Client: The target is the sulfur carrier protein ThiS from Dermatophilaceae: MPDPAHDHHLHAAPDEAPVDADPVGAVRVHVNDEPRTVATGTTCRDLVADLTGRAIGDDGRPLEGPGLGSALAVDGEVVPRGAWALTPLTDGARLEFVTAVQGG

The starting binder is a nanobody, numbered sequentially along its chain: QVQLVESGGGLVQAGGSLRLSCGASGTLSSLNVVGWYRQASGKQRELVASILRKGATAYADSVKGRFTISRDNAKNTVYLQMNSLKPEDTAVYYCKALRFRGEDGDEYWGQGTQVTVSS

Consultant: Every structure and every effect on binding here is a computer prediction rather than a measurement.

Client: What happens if we swap the nanobody's threonine 57 to arginine, in CDR2?

Consultant: The mutant ranks lower than the starting design. Thr57 only grazes the target's Pro88, and arginine does the same, adding length and charge without finding a partner. The contacts don't explain the drop.

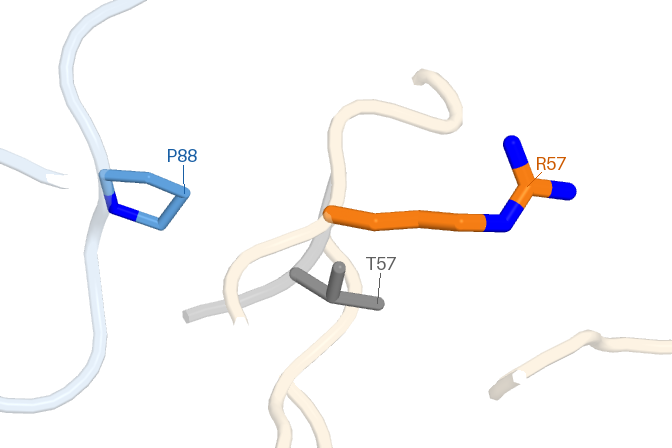
Threonine 57 to arginine near Pro88, with the old side chain in gray, the new one in orange and target residues in blue. Dashes in these pictures mark polar contacts in a single prediction; the discussion ignores those that don't recur across predictions.

Client: And arginine 101 to glutamate, in CDR3?

Consultant: Predicted affinity falls sharply. Arg101 has no lasting contact with the target, yet the glutamate mutant cannot be placed reliably. ThiS is acidic overall, so turning a positive charge negative may cause repulsion at a distance.

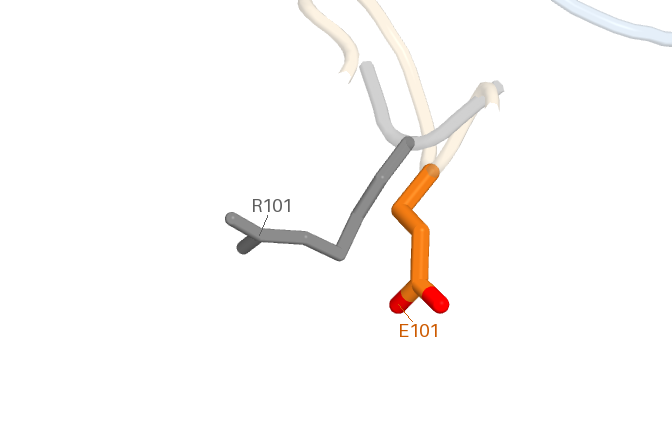
Arginine 101 to glutamate, overlaid on the earlier pose, with no target residue near enough to draw.

Client: How about serine 50 to phenylalanine, in CDR2?

Consultant: That swap is predicted to destabilize the complex severely. Ser50 sits against the target's Leu86 and hydrogen-bonds to its backbone. Phenylalanine has no hydroxyl to make that bond and probably crowds the spot, and no convincing binding position emerges.

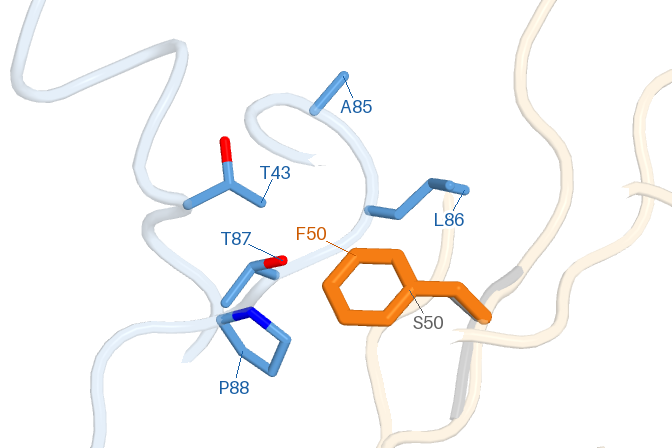
Serine 50 to phenylalanine, overlaid on the earlier pose, with the target's Thr43, Ala85, Leu86, Thr87 and Pro88.

Client: What does lysine 96 to arginine do, at the base of CDR3?

Consultant: It ranks lower. Both side chains hydrogen-bond to the backbone of the target's Gly82 and rest against its Leu86. Arginine's broader tip may fit less comfortably, but the contacts themselves show no cause.

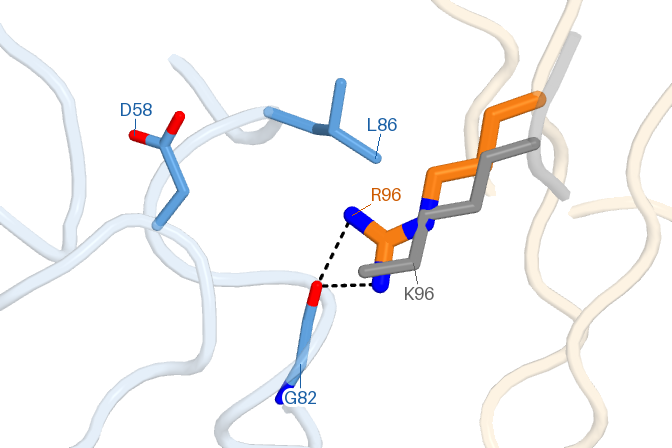
Lysine 96 to arginine, with the target's Asp58, Gly82 and Leu86.

Client: Suppose we change glycine 35 to glutamate, in CDR1?

Consultant: The mutant ranks far lower. Gly35 just brushes the target's Leu86, and with glutamate the binding position becomes uncertain. Having no side chain, glycine probably leaves room for that leucine, whereas glutamate would push bulk and charge against a greasy surface.

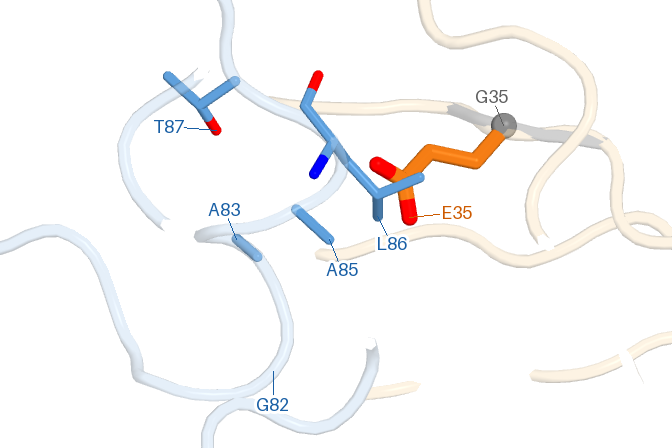
Glycine 35 to glutamate, overlaid on the earlier pose, with the target's Gly82, Ala83, Ala85, Leu86 and Thr87.

Client: What about glycine 102 to tyrosine, in CDR3?

Consultant: Predicted affinity drops steeply. Gly102 lies lightly along the target's Val78, Val79 and Pro80, while the tyrosine mutant has no dependable placement. Tyrosine may disturb this particular version of the loop, though such faint contacts cannot tell us how.

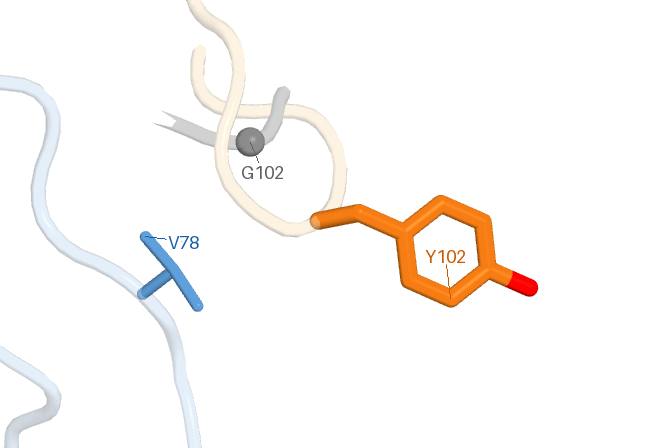
Glycine 102 to tyrosine, overlaid on the earlier pose, with the target's Val78.

Client: And glutamate 107 to leucine, further along CDR3?

Consultant: A large destabilization is predicted. Glu107 hardly reaches the target's Gly82, yet leucine leaves the arrangement of the complex in doubt. Perhaps glutamate helps hold the nanobody's own loop in shape, since its target contact explains little.

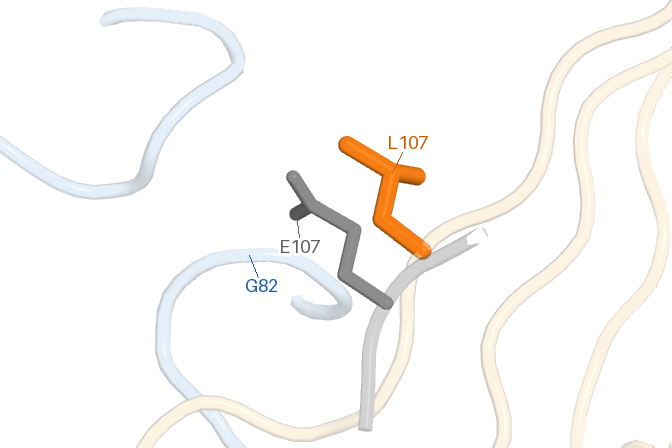
Glutamate 107 to leucine, with the target's Gly82.

Client: How does leucine 52 to arginine fare, in CDR2?

Consultant: It ranks well below the starting design, which is still the best design so far. Leu52 nestles against the target's Thr87 and Pro88, and the arginine mutant finds no reliable fit. A long, positively charged side chain seems poorly suited to this uncharged stretch of loop.

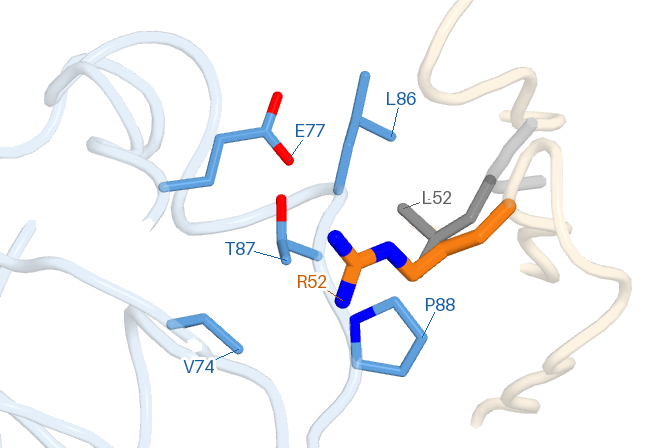
Leucine 52 to arginine, with the target's Val74, Glu77, Leu86, Thr87 and Pro88.

Client: What comes of glycine 105 to alanine, in CDR3?

Consultant: Predicted affinity rises, making this the best design so far, and Ala105 carries forward. Like glycine, alanine only skims the target's Pro80, but its neighbors shift. The nanobody's Leu98 trades contact with the target's Gly82 for Leu86, and the nanobody's Glu103 loses its backbone hydrogen bond to the target's Arg81. Alanine restricts backbone motion, so it may settle the loop where Leu98 makes better hydrophobic contact.

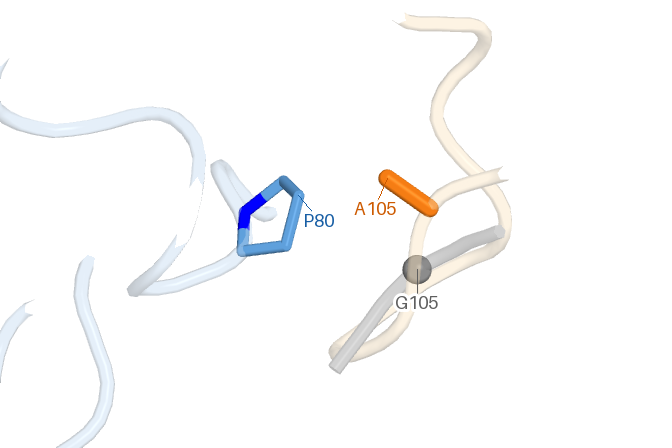
Glycine 105 to alanine, with the target's Pro80.

Client: On that design, what does leucine 52 to asparagine do?

Consultant: The swap is predicted to stabilize the complex greatly, so Asn52 joins Ala105 in the best design so far. Where leucine lay against the target's Thr87 and Pro88, asparagine hydrogen-bonds to the Pro88 backbone and to Thr90. The nanobody's Lys54 also gains a salt bridge with the target's Asp75 and contact with Thr90. A neutral polar group suits a loop offering backbone and hydroxyl partners, though the benefit may come from how CDR2 settles as a whole.

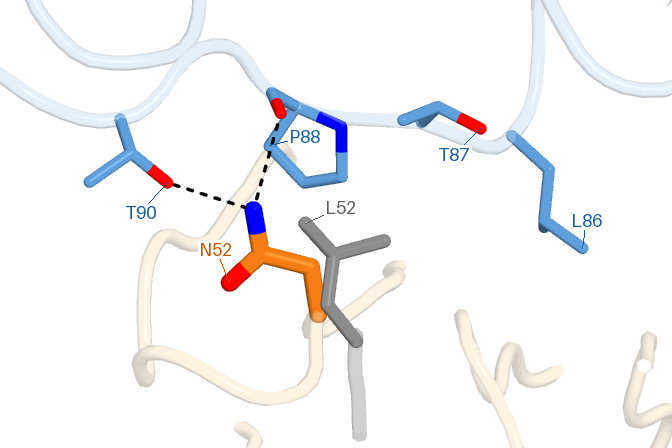
Leucine 52 to asparagine, with the target's Leu86, Thr87, Pro88 and Thr90.

Client: And leucine 98 to isoleucine, in CDR3?

Consultant: It ranks about level with the best design so far, so leucine stays. Either side chain covers Ala83 and Leu86 in the target's helix, and the mutant's Ala105 moves into closer contact with the target's Pro80. This hydrophobic patch seems indifferent to where the side chain branches.

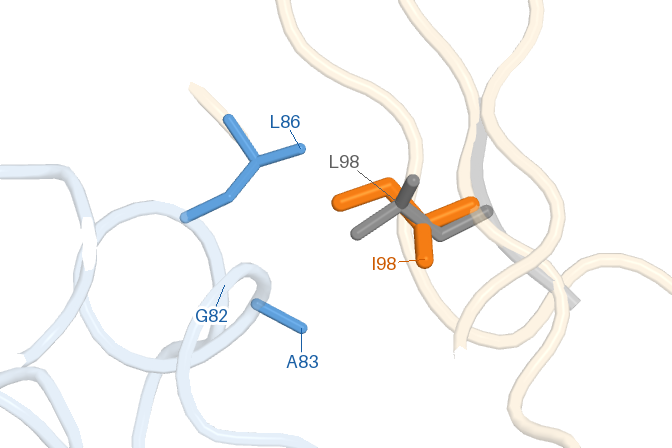
Leucine 98 to isoleucine, with the target's Gly82, Ala83 and Leu86.

Client: What about aspartate 104 to glycine, in the same loop?

Consultant: Predicted affinity is essentially unchanged, and the swap is not kept. In the starting design, Asp104 forms a salt bridge with the target's Arg81, but in the best design so far it merely grazes Pro80, as glycine does. There is apparently little left to lose.

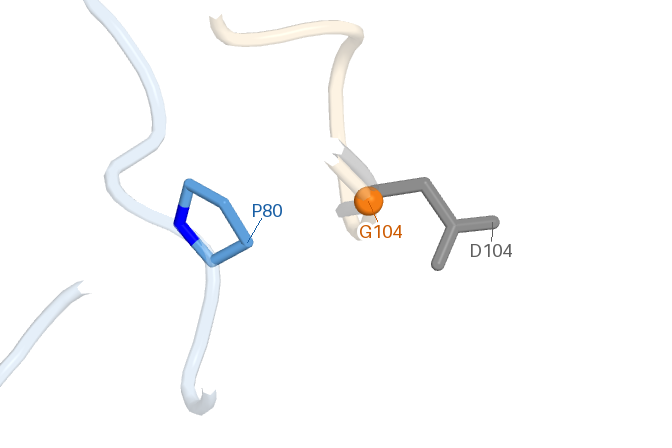
Aspartate 104 to glycine, with the target's Pro80.

Client: How about asparagine 52 to tyrosine?

Consultant: The ranking hardly moves, and Asn52 remains. Tyrosine gives up asparagine's hydrogen bonds to the target's Pro88 backbone and Thr90, and lies against Thr87 and Pro88 instead. The nanobody's Ala56 gains contact with that proline, while its Lys54 loses contact with the target's Thr90. Aromatic rings pair well with proline, so packing may make up for the lost bonds.

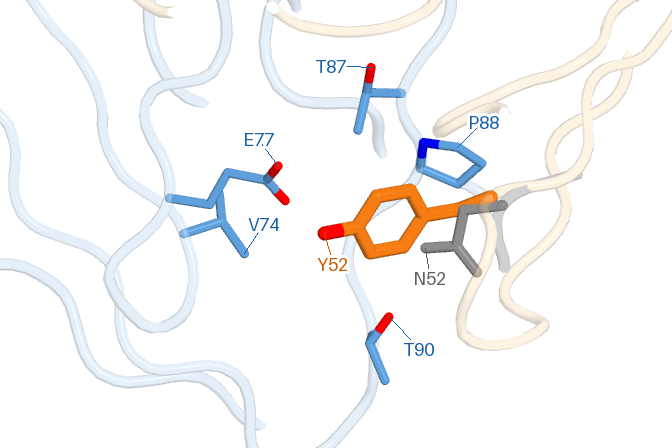
Asparagine 52 to tyrosine, with the target's Val74, Glu77, Thr87, Pro88 and Thr90.

Client: And glycine 102 to phenylalanine?

Consultant: This is predicted neither to stabilize nor to destabilize the complex, so glycine stays. Gly102 brushes the target's Val78 and Pro80, whereas phenylalanine rests firmly on Val78. A ring can therefore fit here. Tyrosine's poor showing came in the starting design, so the difference could reflect either its hydroxyl or the swaps adopted since.

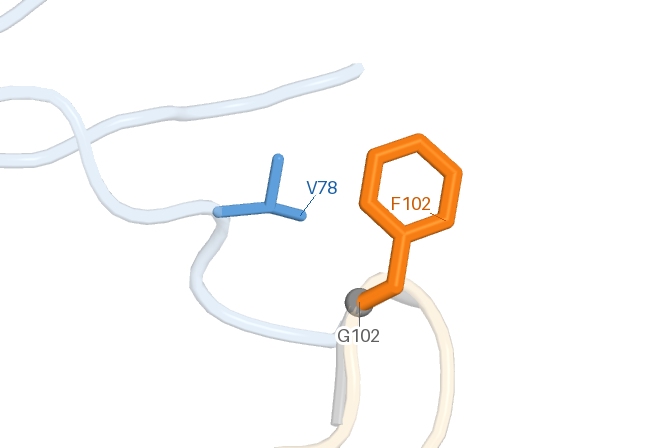
Glycine 102 to phenylalanine, with the target's Val78.

Client: What happens with asparagine 52 to lysine?

Consultant: Predicted affinity falls a long way. Asparagine's hydrogen bonds to the target's Pro88 and Thr90 give way to a complex with no trustworthy arrangement. Lysine echoes arginine, while the large but neutral tyrosine is tolerated, which suggests that positive charge is the trouble here more than size.

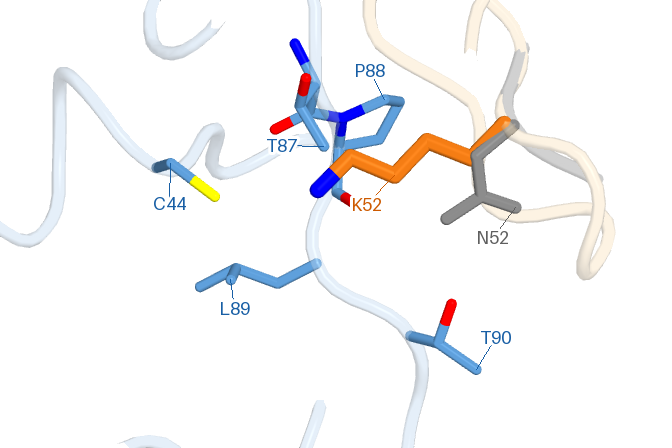
Asparagine 52 to lysine, overlaid on the earlier pose, with the target's Cys44, Thr87, Pro88, Leu89 and Thr90.

Client: How does leucine 98 to tyrosine compare?

Consultant: It ranks about the same and is not adopted. Tyrosine keeps leucine's contacts with the target's Ala83 and Leu86 and adds a hydrogen bond to the Gly82 backbone, while the nanobody's Ala105 again closes on the target's Pro80. Covering the helix appears to be what counts, and the new bond may only repay the cost of shedding water.

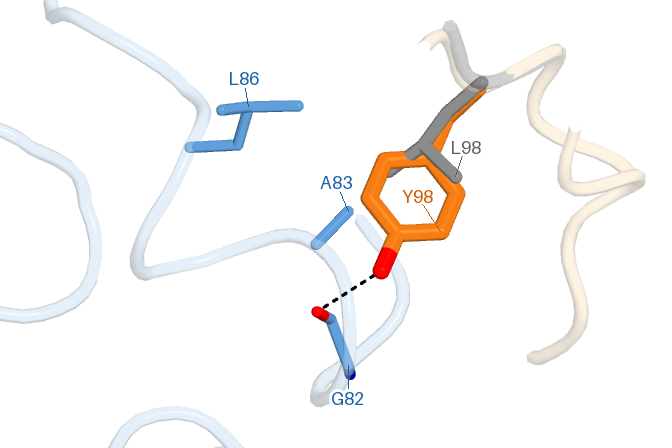
Leucine 98 to tyrosine, with the target's Gly82, Ala83 and Leu86.

Client: And lysine 54 to arginine, in CDR2?

Consultant: Predicted affinity holds steady, so lysine is retained. Arginine keeps the contact with the target's Thr90 but loses the salt bridge to Asp75. That particular pairing seems dispensable, at least while the side chain stays long and positive.

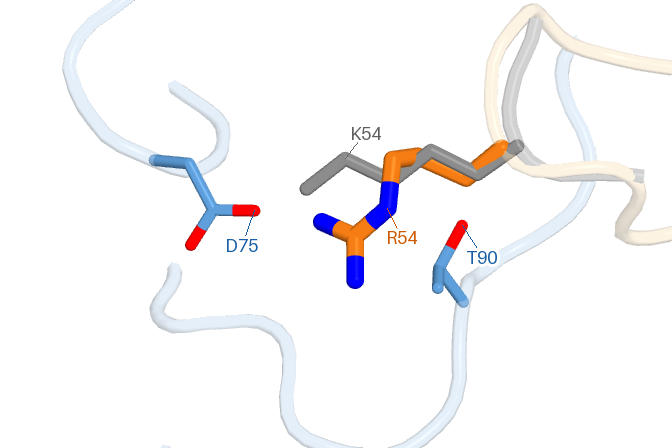
Lysine 54 to arginine, with the target's Asp75 and Thr90.

Client: What about threonine 57 to valine?

Consultant: No real change in stability is predicted, and threonine stays. These similarly shaped residues both make only glancing contact with the target's Gly41 and Pro88, so the hydroxyl seems to contribute little.

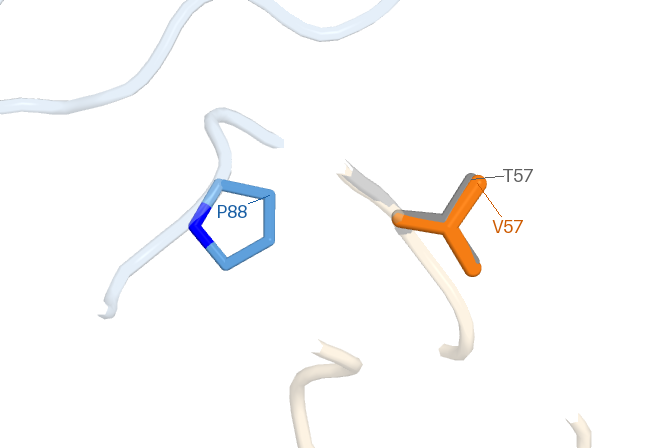
Threonine 57 to valine, with the target's Pro88.

Client: Which design is best overall?

Consultant: The one combining glycine 105 to alanine with leucine 52 to asparagine. It ranks far higher than the start, and its interface is predicted with confidence.

Its sequence is: QVQLVESGGGLVQAGGSLRLSCGASGTLSSLNVVGWYRQASGKQRELVASINRKGATAYADSVKGRFTISRDNAKNTVYLQMNSLKPEDTAVYYCKALRFRGEDADEYWGQGTQVTVSS

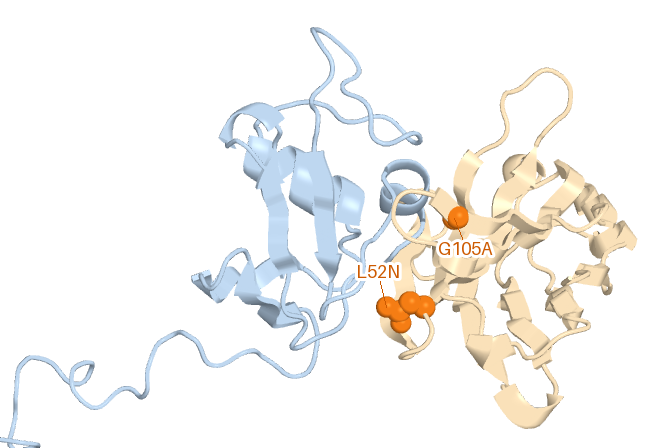
The whole final complex, with the target in pale blue, the nanobody in pale orange, and Asn52 and Ala105 as orange spheres.

Client: So what does this target want from a binder?

Consultant: The predictions favor a close, largely hydrophobic fit around the target's Leu86. The nanobody supplies it with Val33, Tyr37, Leu47 and Leu98, along with a small Ser50 that hydrogen-bonds to the leucine's backbone and a glycine at 35. Position 98 accepts leucine, isoleucine or tyrosine. The nanobody's Phe100, never varied, covers the target's Glu77, Val79, Pro80 and Ala83, and alanine is preferred to glycine at 105.

Facing the target's Pro88 and Thr90, they favor a neutral residue with a polar group at binder position 52, either asparagine or tyrosine. Positive charge sits beside the acidic residues, where the nanobody's Arg53 pairs with the target's Glu77 and its Lys54 with Asp75. The nanobody's Asn32 also hydrogen-bonds to that glutamate.

In the binder, the predictions argue most strongly against lysine or arginine at 52, phenylalanine at 50, glutamate at 35 or 101, leucine at 107 and, at least in the starting design, tyrosine at 102. Arginine at 57 or 96 is also disfavored, though less severely.